The target was a dinitrogenase iron-molybdenum cofactor biosynthesis domain-containing protein from Synergistota, possibly a single domain of it. Its site comprised two helical stretches and the adjoining loops.

Target sequence: MIRIAVAASGKEETSQVADRFARAPFFIIADEEGKILEAFENDAGAEQHGAASKALMTLSQKQVSVLLAPRMGPNALGFIRQANMDAFCAEGMTVREALDKYKSASLEKINK

Starting minibinder, 75 residues: SEDEDYVLNNPKAALYFFRFILRGLQDPGYAKKLLKKEKKMSKEEKVALRAYKKFKRNPSKKFFDRLFVALDKHQ

The predicted pose of the binder on its target:
């Protein structure tokens, strides 16, 4: 089963995709059909060091293989490559919109 | 340990160690798969693998916290 994580500003499917990946307030986990499986607070937002690395550890523990997030710099992308995850850009939209666009292959892949 | 110090101070080794951690969390059999490939590994990979095997047996929060600092510095 493919598990998709969305970096989110809240825990609802109507919440916006967060402005940042590593320090997003929440992550929402969905299946490949877009059904929300889980929503949780992201504790990495308070960390001085390693926010991206710690967020990726949490997502890896939850068996995430697809990440929907805002655009990231090369360092965060380098860490994502270590997790063997596919990342897609989902800026300026809700969690629901991001999941729908991923399902229809309408999102730009950002970890090429 | 000598392997841990190497990992903290070598950017490639630190990234290999981080990869092993992340992929090991997704696949419980990952360490066994790595051992089958050990002969083909670079020096950085081999040192990271040794450190990873020790970490799995006896996880260290102190080392892991230092790893996150090192990964940030290597960016």
């Amino acid at each position: 089963m493919i598990r998709i994580a969305v970096a989110a500003s809240g825990k609802e499917e109507t919440s916006q995709v967060a402005d940042r990946f590593a320090r997003a307030p929440f992550f929402i986990i969905a299946d490949e059909e877009g059904k929300i499986l889980e929503a949780f607070e992201n504790d990495a937002g308070a960390e001085q060091h390693g926010a991206a690395s710690k967020a990726l550890m949490t997502l890896s523990q939850k068996q995430v293989s697809v990440l929907l997030a805002p655009r990231m710099g090369p360092n965060a992308l380098g860490f994502i490559r270590q997790a063997n995850m596919d990342a897609f850009c989902a800026e300026g939209m809700t969690v629901r919109e991001a999941l729908d666009k991923y399902k229809s292959a309408s999102l730009e892949k950002i970890n090429k | 340990s000598e392997d841990e110090d190497y990992v903290l101070n070598n950017p490639k080794a630190a990234l290999y160690f981080f990869r092993f951690i992340l992929r090991g969390l997704q696949d419980p059999g990952y360490a066994k798969k790595l051992l089958k490939k050990e002969k083909k590994m670079s020096k950085e990979e081999k040192v990271a693998l040794r450190a990873y095997k020790k970490f799995k047996r006896n996880p260290s929060k102190k080392f892991f916290d230092r790893l996150f600092v090192a990964l940030d510095k290597h960016q």

Target L56, M57, F79 and A83 formed a nonpolar patch, bordered by polar residues including H49, S60, N75 and Q82. The binder faced it with helices 2 and 5. Every structure and binding outcome described here was computed rather than measured. Each mutant was compared with the parent, the best design up to that point.

## Mutant 1: L22W + R23T

In binder helix 2, L22 lay against target L56, M57, Q82 and A83, while R23 touched N84 and hydrogen-bonded to the backbone of R81 and Q82. The mutant ranked far worse than the parent. No reliable complex emerged. Tryptophan may have been too bulky, though losing the arginine could also have mattered.

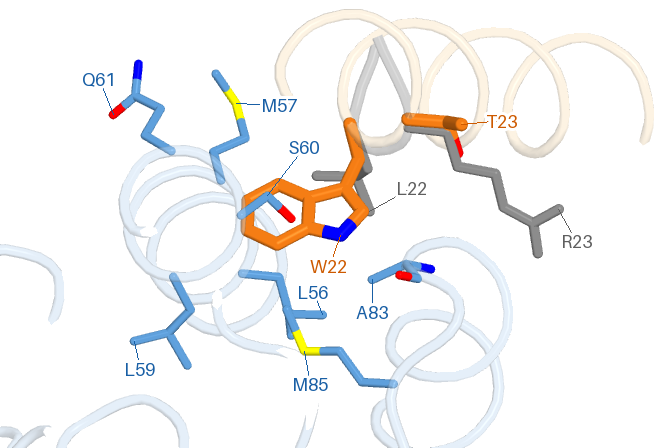
L22W + R23T overlaid on the parent's pose, with old side chains gray, new ones orange and target residues, including L56, M57 and A83, blue. These views use one predicted model apiece and draw its polar contacts as dashes; the discussion ignores those that don't recur across predictions.

## Mutant 2: L71W + Q75N

Binder L71, in helix 5, touched target F79, and the binder's terminal Q75 hydrogen-bonded to target N75. Together the swaps were predicted to impair binding severely. The binder could not be placed with confidence, so crowding by the indole and the amide's shorter reach remained only possibilities.

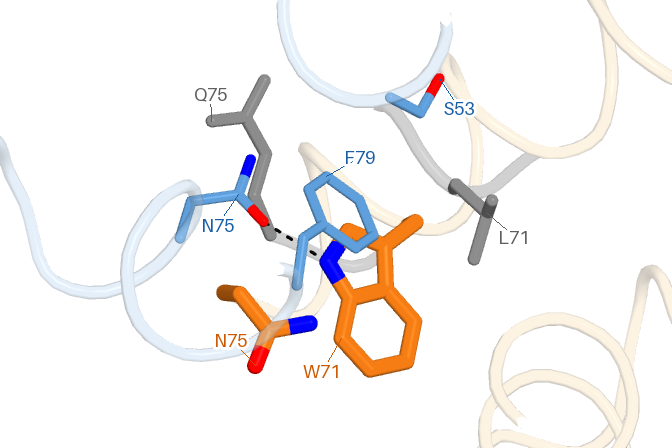
L71W + Q75N beside target S53, N75 and F79.

## Mutant 3: L15S + Q75W

L15, in binder helix 2, rested on target F79 and Q82, and Q75 bonded to target N75. This pair scored far below the parent. Its pose was uncertain. Serine may have removed nonpolar cover from F79, or tryptophan may have fitted poorly at the rim.

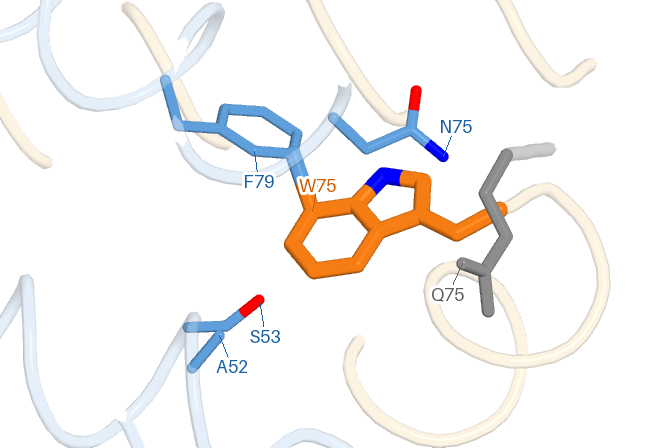
Q75W near target A52, S53, N75 and F79.

## Mutant 4: L22S + F68S

Binder L22 sat on the nonpolar patch, and F68, in helix 5, spanned target G50, S53, K54 and M57. The ranking was essentially unchanged, and the parent was kept. S22 touched only target A83, while S68 met G50 and K54 and made a backbone hydrogen bond to S53. Binder F18 spread onto target L56, M57 and A83, perhaps compensating for the smaller side chains.

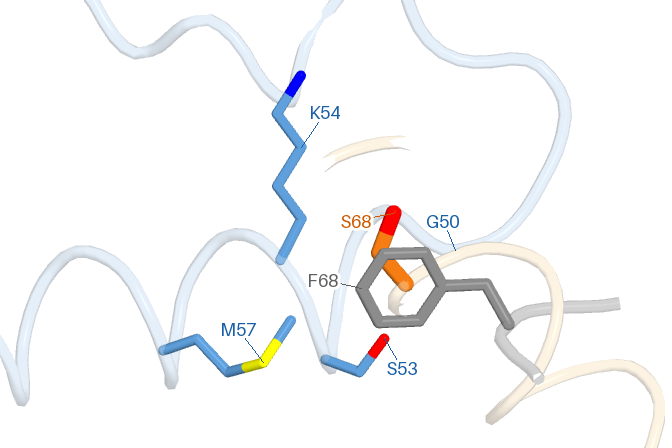
F68S with target G50, S53, K54 and M57.

## Mutant 5: R19Y + F68K

Binder R19, in helix 2, hydrogen-bonded to target Q82, and F68 lay across target K54 and its neighbours. Predicted binding diminished sharply. There was no dependable pose to inspect, but a lysine near K54 could have been repelled, and tyrosine may have lost the bond to Q82.

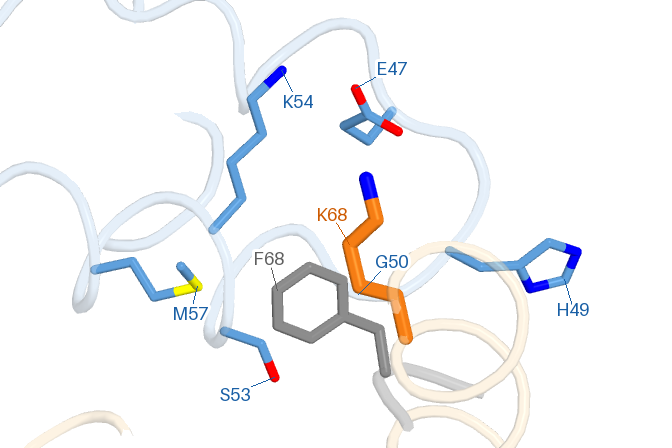
F68K among target residues including G50, K54 and M57.

## Mutant 6: L22F + L25P

Binder L22 occupied the central patch. One turn along, L25 touched target M57, S60 and Q61 and bonded through its backbone to Q63. The mutant ranked far worse, with no convincing placement. Proline lacks the amide hydrogen that a helix uses and may have distorted helix 2, while phenylalanine may have crowded the patch.

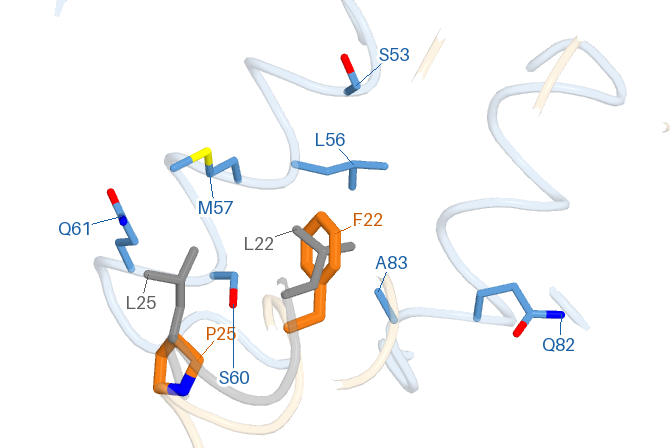
L22F + L25P facing target L56, M57, S60 and Q61.

## Mutant 7: D72E

D72, in binder helix 5, hydrogen-bonded to the backbone of target G50. Lengthening it left the design about level with the parent, and the swap was not retained. E72 kept that bond and also touched and hydrogen-bonded to target H49. The cost of ordering a more flexible side chain may have offset the gain.

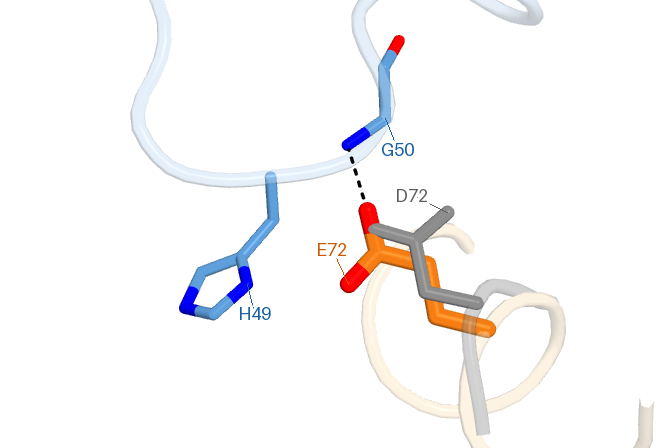
D72E next to target H49 and G50.

## Mutant 8: Q26F + Q75L

Binder Q26, in helix 2, touched target S60 and bonded to the V64 backbone, while Q75 paired with target N75. The swaps were predicted to diminish binding greatly. The complex was poorly defined. Neither new side chain could form hydrogen bonds, a plausible handicap at these polar edges.

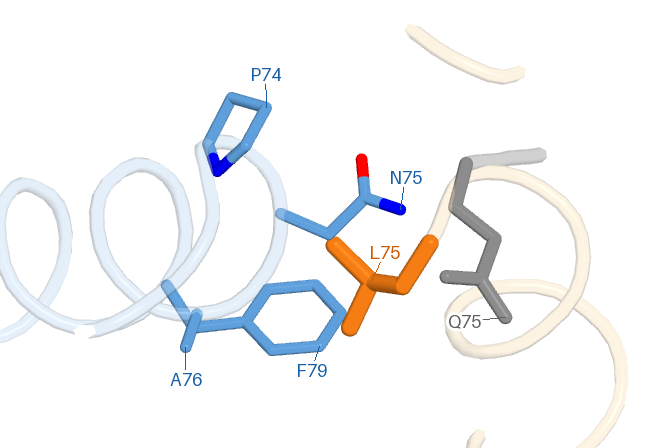
Q75L overlaid on the parent's pose near target P74, N75, A76 and F79.

## Mutant 9: R19Q

Binder R19 donated a hydrogen bond to target Q82. With glutamine there, the design scored below the parent. Q19 still bonded to Q82 and also lay against it, but binder F18 lost contact with Q82, and binder Q26 lost its bond to target V64. The shorter, uncharged side chain may have changed how helix 2 sat.

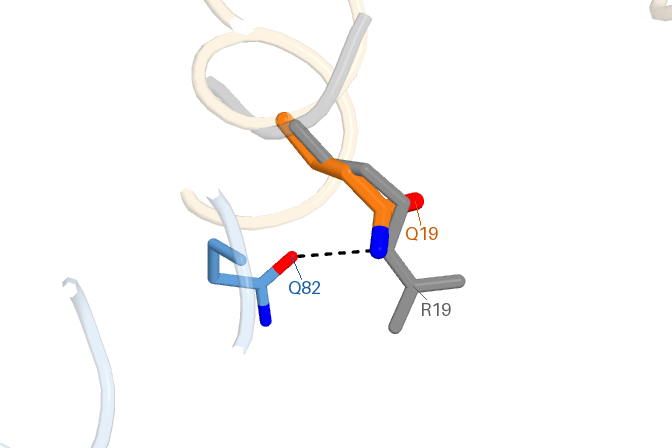
R19Q opposite target Q82.

## Mutant 10: Q26T

Binder Q26 reached past target S60 to the backbone of V64. This swap alone ranked far worse. No trustworthy pose resulted. Threonine was probably too short to reach the target loop, and its branching may have strained the helix here.

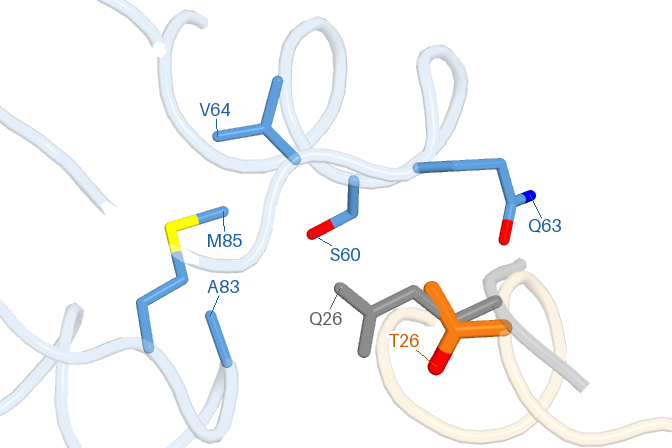
Q26T with target S60, Q63, V64, A83 and M85.

## Mutant 11: L71Y

Binder L71 leaned on target F79. Tyrosine was predicted to impair binding. Y71 still touched F79, and binder Q26 gained a bond to target S60, but binder L15 came away from F79 and binder F18 from target S53 and Q82. The larger ring may have nudged its neighbours off the surface.

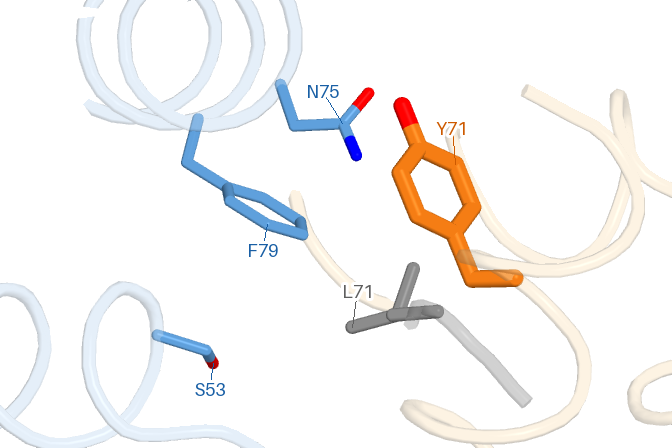
L71Y beside target S53, N75 and F79.

## Mutant 12: L22T

Binder L22 contacted target L56, M57, Q82 and A83. The mutant scored far above the parent and replaced it. T22 nestled against target M57, S60 and A83, while binder F18 gained M57 and binder Q26 gained target Q63. Binder D72 exchanged its bond to target G50 for simple contact. A compact side chain may have let helix 2 settle more closely, with a hydroxyl suited to the nearby serine.

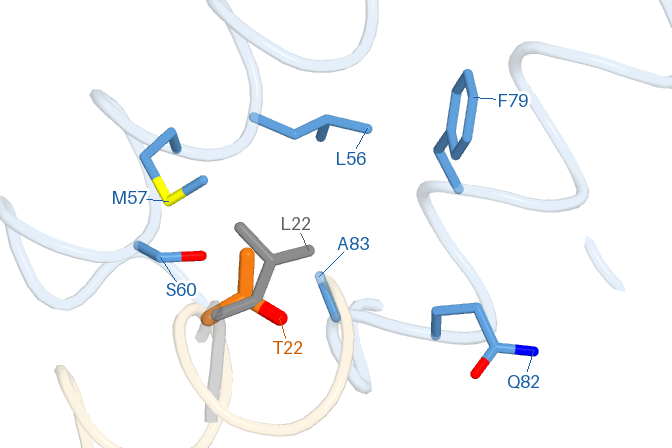
L22T amid target residues including L56, M57, S60 and A83.

## Mutant 13: T22G + Q26N

In the new parent, T22 met target M57, S60 and A83, and Q26 touched target S60 and Q63 and bonded to the V64 backbone. Shortening both diminished predicted binding steeply. The binder's position was unresolved. Glycine may have left a gap and loosened the helix, and asparagine may have fallen short of the loop.

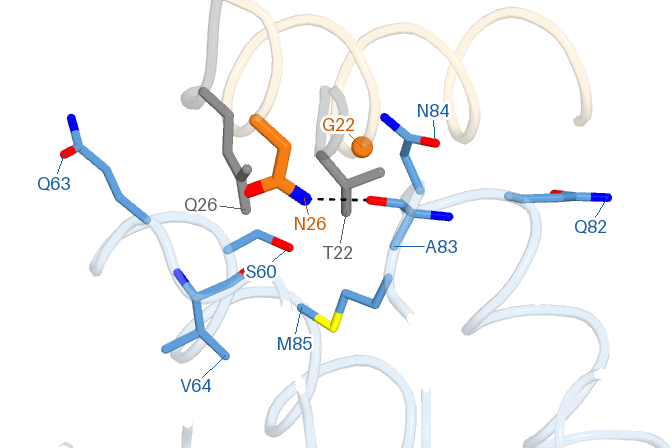
T22G + Q26N near target S60, Q63, V64 and A83.

## Mutant 14: L15Q + Q26R

Binder L15 covered target F79 and Q82, and Q26 bonded to the target's V64 backbone. The mutant ranked about even with the parent and was not carried forward. Q15 only grazed its partners. R26 stayed against target S60 and Q63 but bonded to the A83 backbone instead. Binder R23 gained contact with A83, and binder V69 left target H49. A loss at position 15 could have masked a benefit at 26.

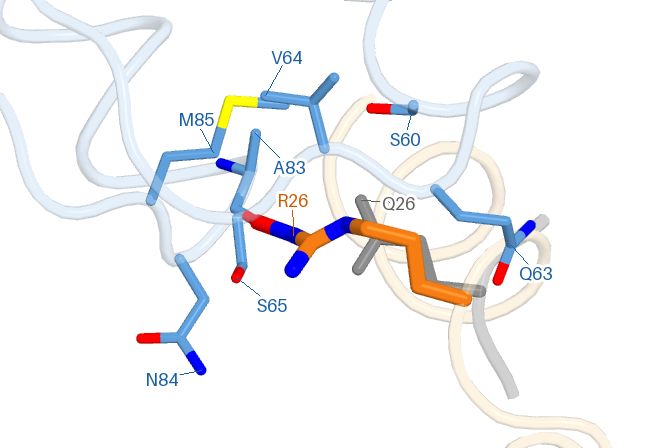
Q26R with target residues including S60, Q63, V64 and A83.

## Mutant 15: I21A + Q26R

I21, in binder helix 2, touched target M57, and Q26 lay by target S60, Q63 and V64. This combination was predicted to improve binding and became the parent. A21 still reached M57, and the other contact changes matched mutant 14, including the bond from R26 to target A83. Arginine's long, hydrogen-donating side chain plausibly suited the backbone carbonyl, and alanine may have eased crowding, but neither swap was tested alone.

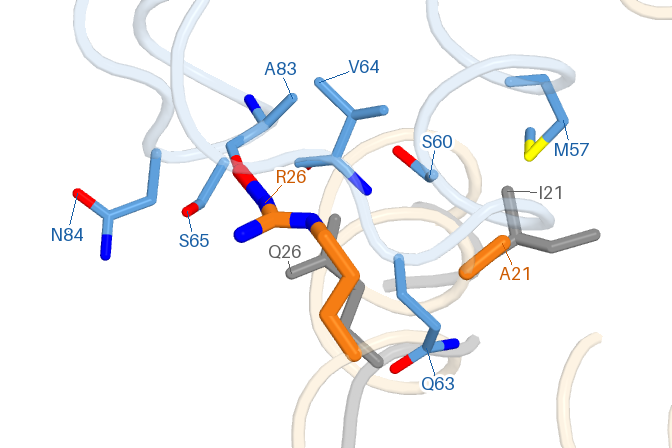
I21A + Q26R facing target M57, S60, Q63 and A83.

## Mutant 16: L71A

In this parent, binder L71 touched target S53 and F79. Alanine ranked far worse. A71 retained only F79. Nearby, binder D72 lost its hold on target H49, and binder Q75 no longer rested against target N75. Although helix 2 gained contacts with target A83 and M85, the end of helix 5 seemed to need leucine's bulk to stay seated.

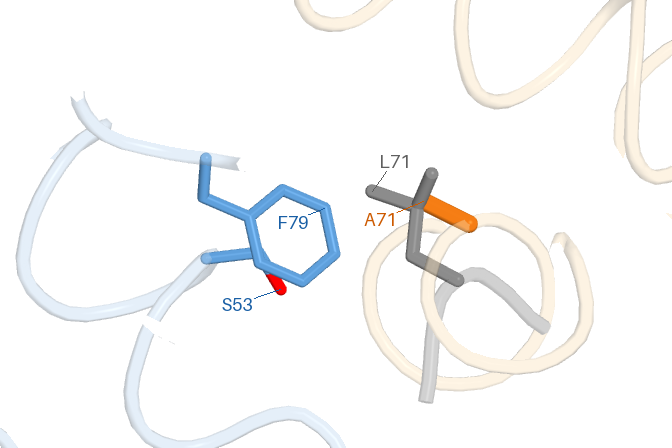
L71A beside target S53 and F79.

## Mutant 17: R19Y + D72Q

Binder R19 bonded to target Q82, while D72 bonded to target H49 and touched both it and G50. The result scored far below the parent and lacked a credible pose. Both polar links may have suffered. R19Y had also appeared in mutant 5, which cast suspicion on it without isolating its effect.

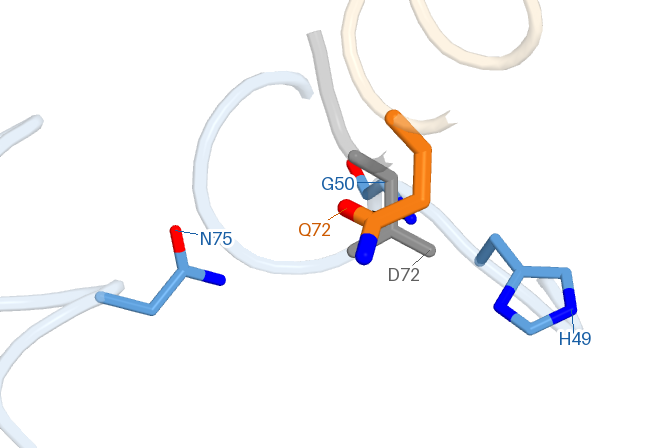
D72Q near target H49, G50 and N75.

## Mutant 18: L15M + F64M

Binder L15 lay on target F79 and Q82, and F64, in helix 5, on target M57. The two methionines were predicted to boost binding and were kept. Each retained the same partners, and binder V69 regained target H49. Flexible nonpolar chains may have fitted more comfortably, but the contacts did little to explain the gain or assign it to either swap.

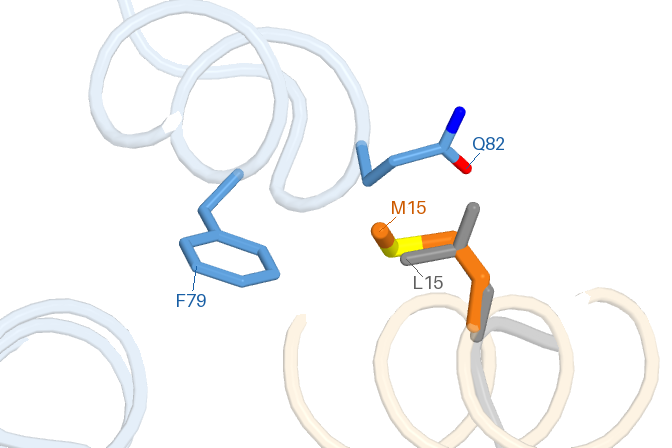
L15M against target F79 and Q82.

## The best design and the target's preferences

Mutant 18 was the best overall. It carried L15M + I21A + L22T + Q26R + F64M, ranked far better than the start and had a confidently predicted interface.

Final sequence: SEDEDYVLNNPKAAMYFFRFATRGLRDPGYAKKLLKKEKKMSKEEKVALRAYKKFKRNPSKKFMDRLFVALDKHQ

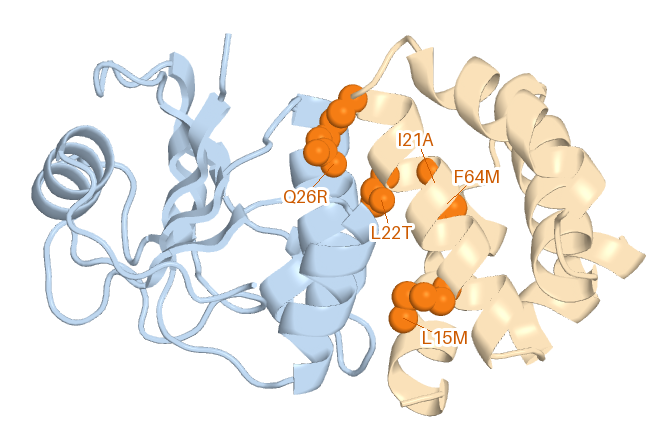
The whole final complex, with the target pale blue, the binder pale orange and side chains that differ from the start as orange spheres.

The predictions favored a largely nonpolar centre, with binder M15, F18 and L71 on target F79, and binder F18, A21, M64 and F68 around target M57. The clearest preference was for compact threonine over leucine at binder position 22. Position 71 did best with medium-sized leucine, since both tyrosine and alanine ranked worse. Evidence for M15, A21, R26 and M64 came only from paired swaps, and F68 could give way to serine when accompanied by L22S.

At the rim, the models favored long hydrogen-bond donors: binder R19 for target Q82, R23 for the backbone of target R81 and Q82, and arginine or glutamine at 26 for the backbone around target V64. Either acidic residue served at binder position 72, beside target H49 and G50. The predictions argued against glutamine at binder position 19 and short side chains at 26. Less certainly, because the swaps came in pairs, they also disfavored aromatics or glycine at 22, proline at 25, tyrosine at 19, lysine at 68 and replacement of the terminal Q75.